A minibinder for a DUF4440 domain-containing protein from Rhizobiaceae

The binder covered a largely nonpolar surface of the target, a DUF4440 domain-containing protein from Rhizobiaceae. A loop of prolines and alanines lay at its centre, flanked by a helix rich in small residues and a patch of tyrosine and proline.

Target sequence: MAEDFWKFEQSLWVEGTPAYEKLLHPNCIMVFPAPAGIMGAEAVLNGIDGAPRWLSVKLDEQSSLEANGETVILAYRAEGRRQGSPAYWAFCSSTYVRHAGEWRIIQHQQTPIA

Starting binder, 68 residues: MKKKKETFMEMIKRKLLEELQGMSAEEATKFKEEVVKYGRFFFTEEQKKELLEVLEDFLREVRRRERR

Predicted structure:
């Protein structure tokens, strides 16, 4: 019965477009460092299609909150790795809402760690 | 009628120019530093070069304007 939201979150990092097609809410808003900035769902899908893939991600310091039985908030520290780059670290949040029997992400934000 | 689909880099460059609008040379220089700092994580080397070209073109233009 309990959904594994950390599995959903992991898939959005490492699987890219297929995961977004299943999990992205049409009204989703995501916030990234400049210049990407604030992106709606259409922009997010466009960005994922054209962006480098994450090879792996660790989701540490996991925290979750079920707000009203139809809303789940995740907070965590991400450690992402791509080919040929240093590790990327960020504090993140994500919000999932239940819609017609499915969970979809409606909010995500990354705060990079220097 | 169909809208032309914006590519990822076209979207990023448009957002970059929107952020730069109205900045002084000093402000744009600081903003460029932020883009370089975080761009290493999100963009390929080729994509970073494209963004730097946009930033340098803007800086050249605003510096020319400020010298008047």
């Amino acid at each position: 019965m309990a959904e594994d939201f950390w599995k959903f979150e992991q898939s959005l990092w490492v699987e890219g477009t297929p995961a977004y097609e299943k999990l992205l809410h049409p009204n989703c808003i995501m916030v990234f460092p400049a210049p990407a900035g604030i992106m709606g769902a259409e922009a997010v899908l466009n960005g994922i299609d054209g962006a480098p893939r994450w090879l792996s991600v660790k989701l540490d310091e996991q925290s979750s909150l079920e707000a009203n039985g139809e809303t789940v908030i995740l907070a965590y520290r991400a450690e992402g790795r791509r080919q040929g780059s240093p590790a990327y670290w960020a504090f993140c949040s994500s919000t999932y809402v239940r819609h017609a029997g499915e969970w979809r992400i409606i909010q995500h934000q990354q705060t990079p760690i220097a | 009628m169909k809208k032309k689909k914006e590519t990822f880099m076209e979207m990023i460059k448009r957002k970059l120019l929107e952020e730069l609008q109205g900045m002084s040379a000093e402000e744009a220089t600081k903003f460029k530093e932020e883009v370089v700092k975080y761009g290493r994580f999100f963009f390929t080397e080729e994509q970073k070069k494209e963004l730097l070209e946009v930033l340098e073109d803007f800086l050249r233009e605003v510096r020319r304007r400020e010298r008047r």

The binder's first helix lay against the target helix and the target's Pro33–Ala36 loop, while its second ran from that loop toward target Tyr88 and Pro112. All structures and outcomes described here were computed predictions, untested by experiment. Mutations were made only in the binder, each time on the parent sequence, the best design up to that point.

Mutant 1. With Phe8→Tyr/Met11→Leu, the binder was predicted to bind about equally well. In the first helix, Tyr8 kept the contact with target Gly47 and also touched target Met39 and Asn46, while leucine replaced methionine against target Ala43. The parent sequence was retained.

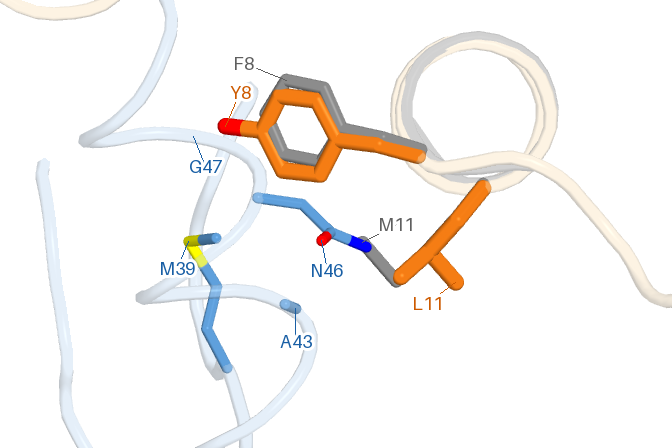
Phe8→Tyr/Met11→Leu near target Met39, Ala43, Asn46 and Gly47, with the old binder overlaid on the new pose, old side chains gray, new ones orange and target residues blue. Dashes in these pictures mark polar contacts in a single prediction; a bond that most other predictions lack is treated as absent in the text.

Mutant 2. Phe31→Gln/Phe42→Leu was predicted to weaken binding. These second-helix rings had covered target Ala34 and target Pro33 and Tyr88, respectively. Lost nonpolar coverage was a plausible cause, but the mutant could not be placed reliably.

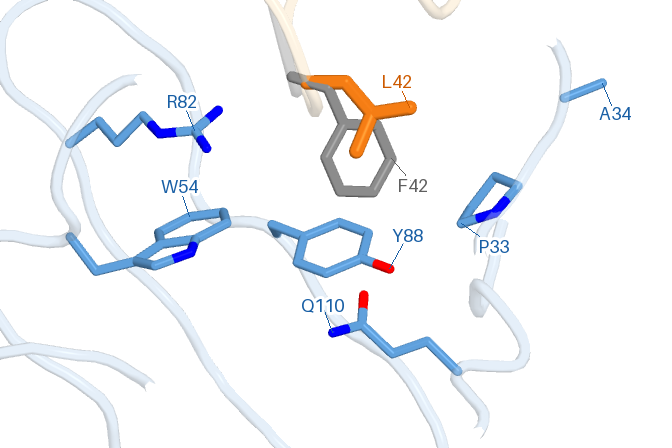
Phe42→Leu near target Pro33, Ala34 and Tyr88.

Mutant 3. The Phe8→His/Lys15→Trp variant was dropped, with far worse predicted binding and no dependable pose. Binder Lys15 had hydrogen-bonded to the backbone of target Ile38. A rigid indole might not reproduce that bond, and histidine offered target Gly47 a more polar ring.

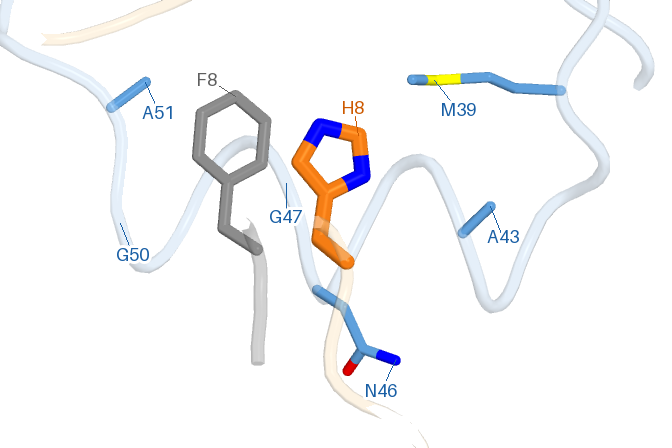
Phe8→His near target Met39, Asn46 and Gly47.

Mutant 4. Leu16→Phe/Phe42→Glu likely made a looser binder, according to the prediction. No pose was settled, but phenylalanine may have crowded target Pro35, where leucine had rested, and glutamate brought charge to a position that had faced target Pro33 and Tyr88.

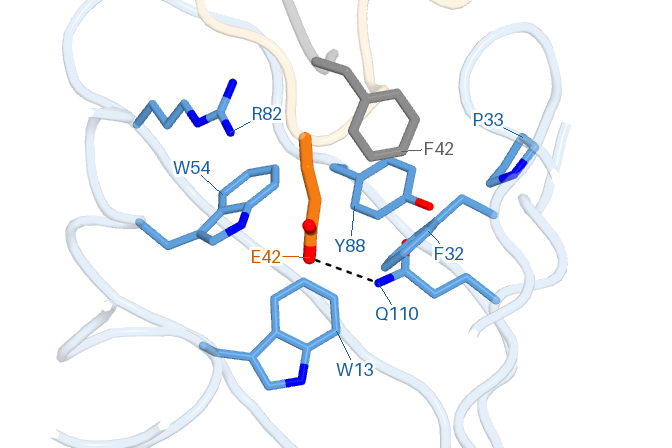
Phe42→Glu near target Pro33, Trp54 and Tyr88.

Mutant 5. The expected effect of Met11→Glu/Leu51→Tyr was weaker binding. Methionine had lain against target Ala43, and the third-helix leucine had only grazed target Pro35. Added charge or bulk could have interfered, though the mutant's placement was uncertain.

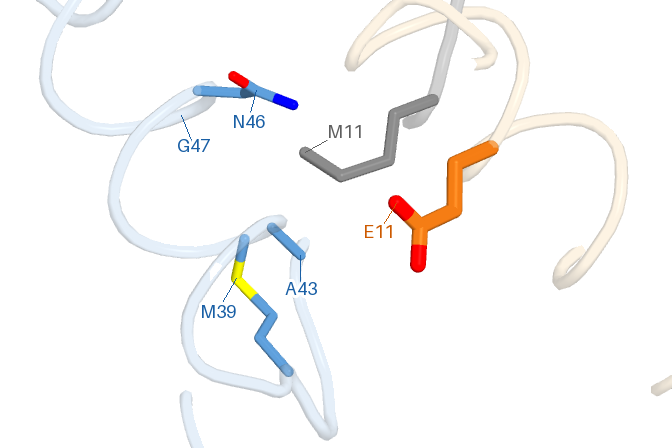
Met11→Glu near target Met39 and Ala43.

Mutant 6. With Tyr38→Phe/Phe41→Tyr, the binder was predicted to bind much as before, and the parent sequence stayed. Binder Phe38 still met target Pro33 and Pro112, suggesting that the hydroxyl was dispensable. Binder Tyr41 kept target Arg82 and Tyr88 and added Pro86 and Ala87, without evident benefit.

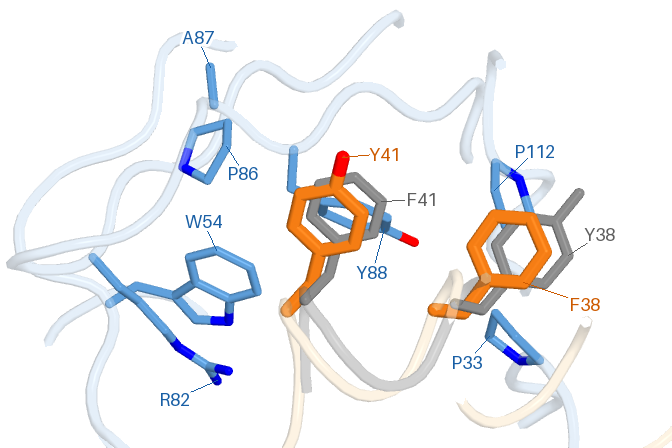
Tyr38→Phe/Phe41→Tyr near target Pro33, Pro86, Tyr88 and Pro112.

Mutant 7. Phe8→Met/Phe42→Trp was predicted to leave binding about unchanged and was not kept. Methionine stayed on target Gly47, but the pose shifted, and binder residue 42 left target Pro33 and Tyr88 for a site including Phe32, Met39 and Ile48. Gains there may have offset losses, such as the contact with target Ala43.

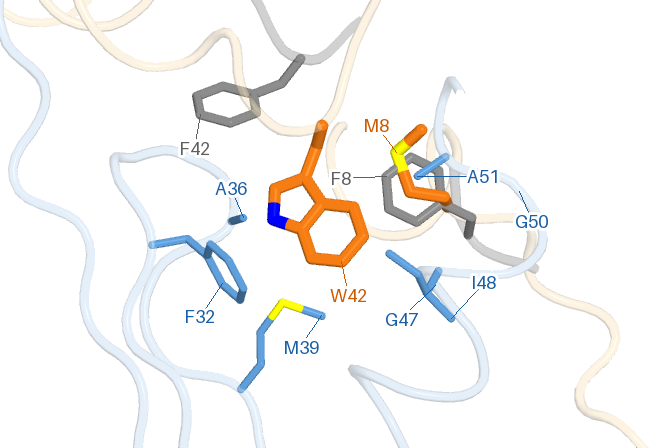
Phe8→Met/Phe42→Trp near target Phe32, Met39, Gly47 and Ile48.

Mutant 8. The Glu6→Lys/Phe8→Met variant was discarded for weaker predicted binding. Binder Glu6, in a loop, had merely brushed target Asn46, and Phe8 had covered target Gly47. Without a reliable pose, the charge reversal and the lost ring both remained possible causes.

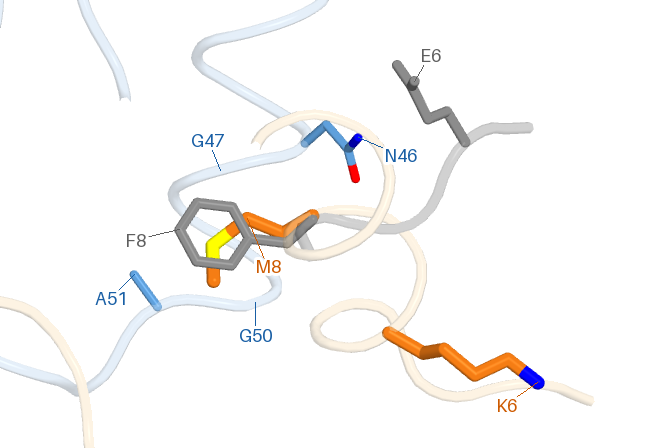
Glu6→Lys/Phe8→Met overlaid on the earlier pose, near target Asn46 and Gly47.

Mutant 9. Glu6→Gln/Phe8→Met also gave a looser binder in the model, again without a settled pose. Charge reversal was therefore not required. Methionine may have covered target Gly47 less well than a ring, a cost perhaps masked in mutant 7, or the glutamate itself mattered.

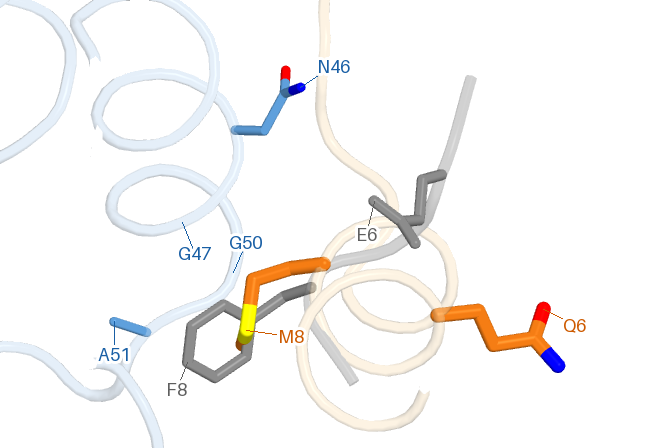
Glu6→Gln/Phe8→Met near target Asn46 and Gly47.

Mutant 10. The expected effect of Phe41→Leu/Thr44→Leu was neither stronger nor weaker binding, so the parent sequence stood. Packing on target Tyr88 and Pro52, respectively, survived. The backbone hydrogen bond from binder residue 41 to target Arg82 disappeared, suggesting that it was not essential.

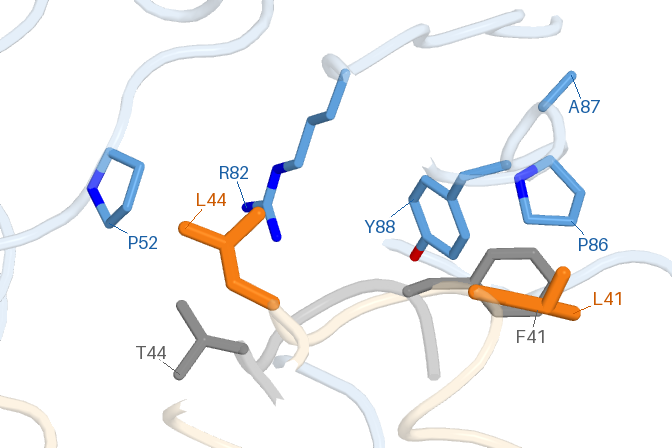
Phe41→Leu/Thr44→Leu near target Pro52, Arg82 and Tyr88.

Mutant 11. With Phe8→Val/Val35→Leu, the binder was predicted to bind worse, and its placement was unclear. Valine may have been too short to cover target Gly47 as the ring had, or leucine too large for the second-helix site against target Pro35.

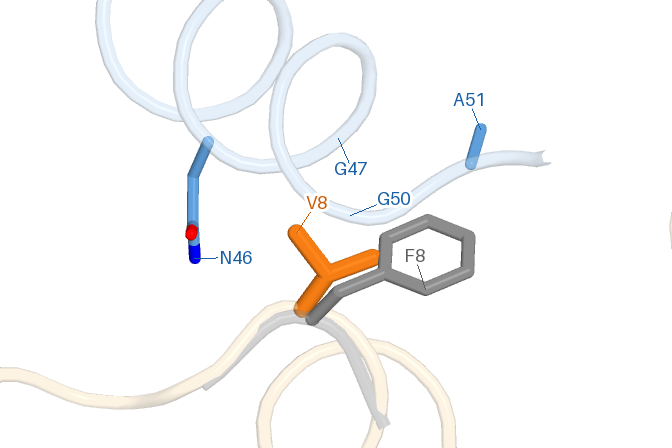
Phe8→Val overlaid on the earlier pose, near target Gly47 and Gly50.

Mutant 12. Phe8→Gln/Val35→Lys was predicted to weaken binding greatly, leaving no trustworthy pose. Polar groups replaced the nonpolar ones that had touched target Gly47 and Pro35. These surfaces probably offered little to repay stripping water from an amide or a charged amine.

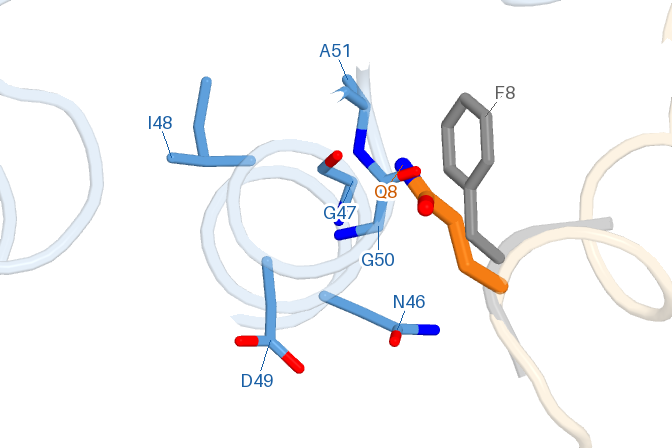
Phe8→Gln overlaid on the earlier pose, near target Asn46, Gly47 and Gly50.

Mutant 13. The Phe41→Tyr/Phe43→Tyr variant was a keeper, with better predicted binding, and became the parent sequence. Binder Tyr41 retained target Arg82 and Tyr88, added packing on Trp54 and Pro86, and hydrogen-bonded to the Pro86 backbone. Binder Tyr43, in a loop, only skimmed target Pro35, where phenylalanine had packed. Since Tyr41 had brought no gain in mutant 6, neither mutation could take sole credit.

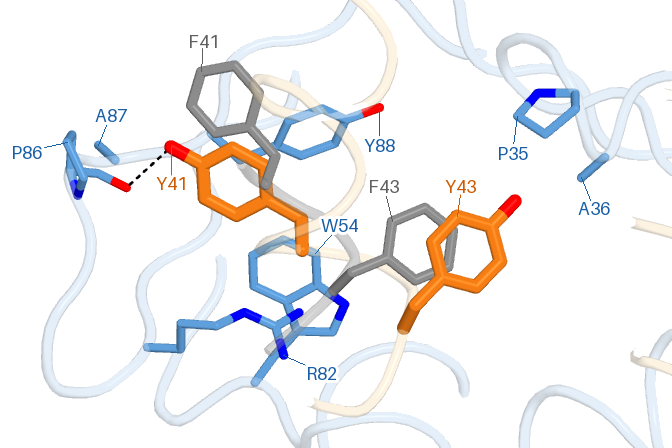
Phe41→Tyr/Phe43→Tyr near target Pro35, Trp54, Pro86 and Tyr88.

Mutant 14. Lys5→His/Tyr41→Glu made the modelled binder neither tighter nor looser and was not adopted. Histidine lost the lysine's salt bridge to target Glu42. Binder Glu41 gave up target Trp54 and the hydrogen bond to Pro86, yet kept its backbone bond to Arg82 and lay along Pro86 to Tyr88, suggesting a tolerant position.

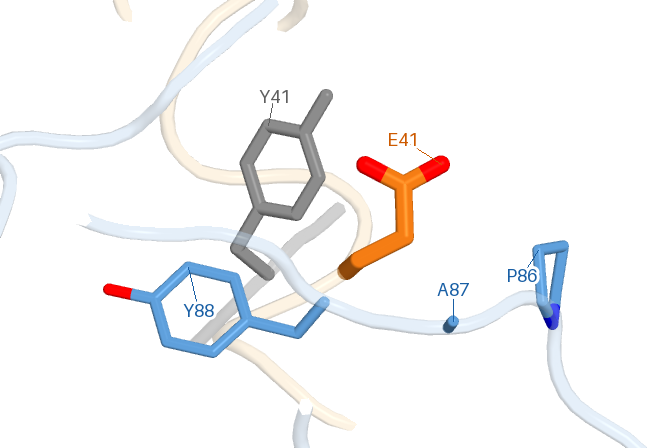
Tyr41→Glu near target Pro86, Ala87 and Tyr88, with the old binder overlaid on the new pose.

Mutant 15. The expected effect of Lys5→Arg/Phe42→Ile was weaker binding. Arginine traded target Glu42 for Asn46 and Asp49. Isoleucine kept target Tyr88 but lost Pro33, and binder Ile12 and Lys15 left target Pro35. A poorer hold on the central loop was a plausible explanation.

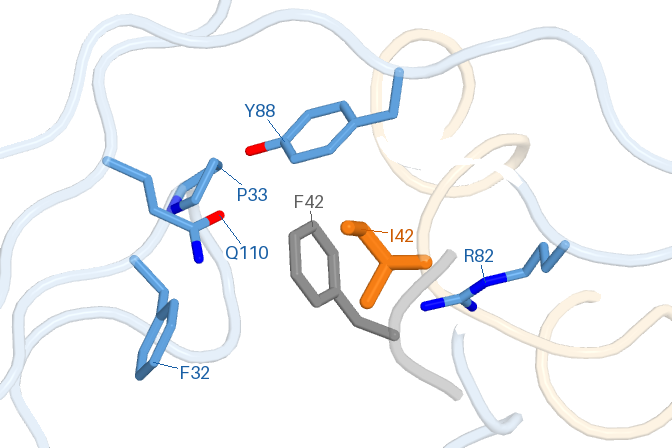
Phe42→Ile near target Pro33, Arg82 and Tyr88.

Mutant 16. With Ile12→Phe/Phe31→Pro, the binder was predicted to bind far worse and could not be confidently positioned. Isoleucine had fitted against target Pro35 and Ala36, where a ring might clash. Proline removed the ring covering target Ala34 and, lacking an amide hydrogen, may have disrupted the binder's second helix.

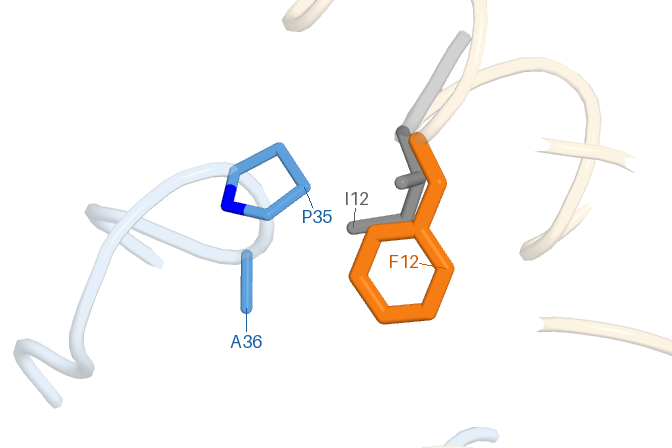
Ile12→Phe near target Pro35 and Ala36.

Mutant 17. Glu19→Gln/Tyr38→Trp was predicted to strengthen binding greatly, and this mutant became the parent sequence. Glutamate had made no steady contact, whereas glutamine, which can donate hydrogen bonds, bonded to the backbone of target Pro35 and packed against that residue. Tryptophan kept target Tyr88 and Pro112 and extended to Pro33 and Ala114. Either mutation, or both, could have supplied the gain.

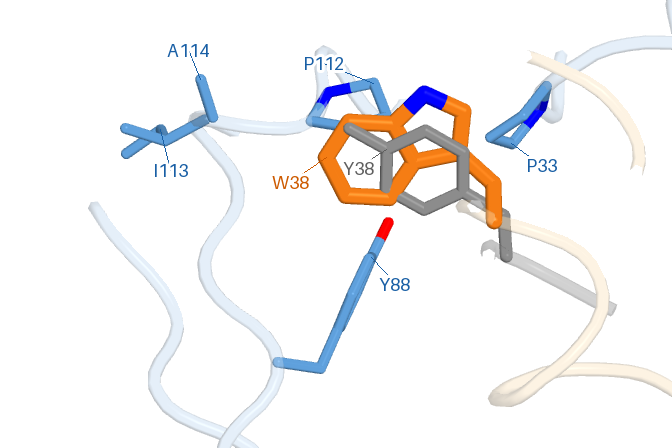
Tyr38→Trp near target Pro33, Tyr88, Pro112 and Ala114.

Mutant 18. The Lys2→Met/Lys15→His variant was dropped, being predicted to bind worse. Binder residue 2 had no lasting contact in either form. Lys15 had bonded to the backbones of target Ala36 and Ile38, but the shorter histidine reached only Ala36, making it the likelier cause.

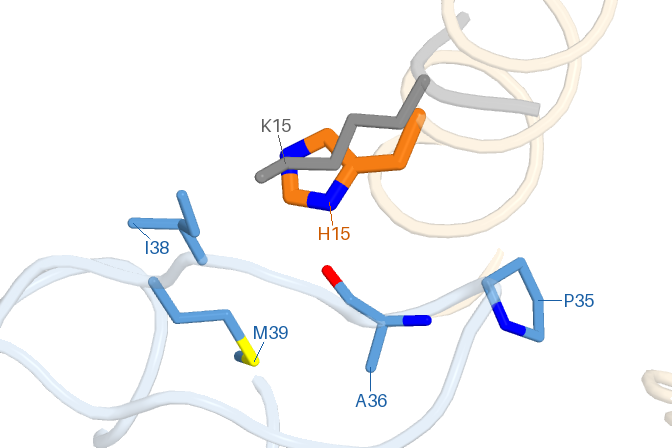
Lys15→His near target Ala36 and Ile38.

Mutant 19. Phe42→Met/Thr44→His left the modelled binder about as tight as the parent sequence, which was kept. Flexible methionine preserved the ring's contacts with target Pro33 and Tyr88, unlike isoleucine earlier. Histidine rested on target Pro52, which threonine had only grazed.

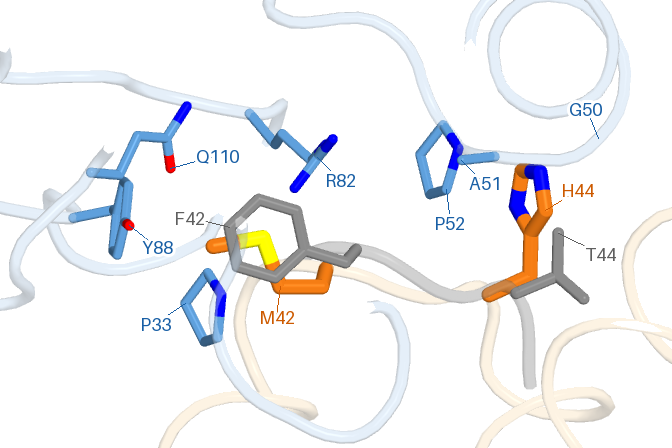
Phe42→Met/Thr44→His near target Pro33, Pro52 and Tyr88.

The best design was mutant 17, carrying Glu19→Gln/Tyr38→Trp/Phe41→Tyr/Phe43→Tyr. It had a confidently modelled interface and was predicted to bind far better than the starting binder.

Final sequence: MKKKKETFMEMIKRKLLEQLQGMSAEEATKFKEEVVKWGRYFYTEEQKKELLEVLEDFLREVRRRERR

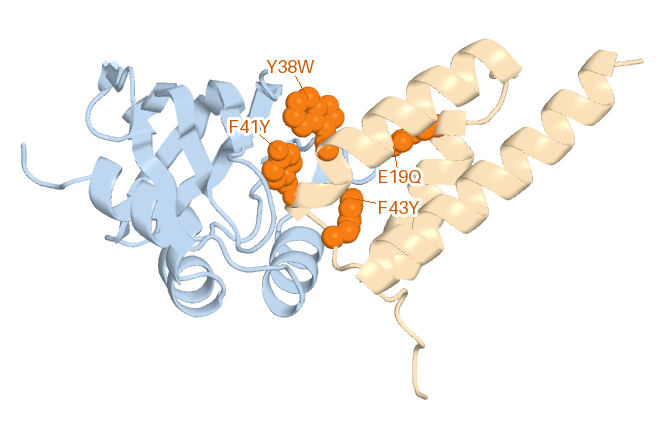
The final complex, with the target pale blue, the binder pale orange and side chains that differ from the start as orange spheres.

Overall, the predictions favored nonpolar packing around the target's Pro33–Ala36 loop, supplied by binder Ile12, Leu16, Phe31 and Val35, with long hydrogen-bond donors, Lys15 and Gln19, reaching the target backbone. Along the target helix, they favored phenylalanine or tyrosine at binder position 8 and methionine or leucine at 11. Over target Pro33 and Tyr88, they favored tryptophan at binder position 38, tested only alongside Gln19, and phenylalanine or methionine at 42. Tyrosines at binder positions 41 and 43 helped as a pair, although 41, like 44, tolerated varied side chains.

Because mutations came in pairs, the individual cautions remained inferences. The predictions disfavored binders with small or polar aliphatic residues or histidine at 8, charge at 11, 35 or 42, branched aliphatic residues at 42, extra bulk at 12, 16 or 35, glutamine or proline at 31, or a ring in place of Lys15.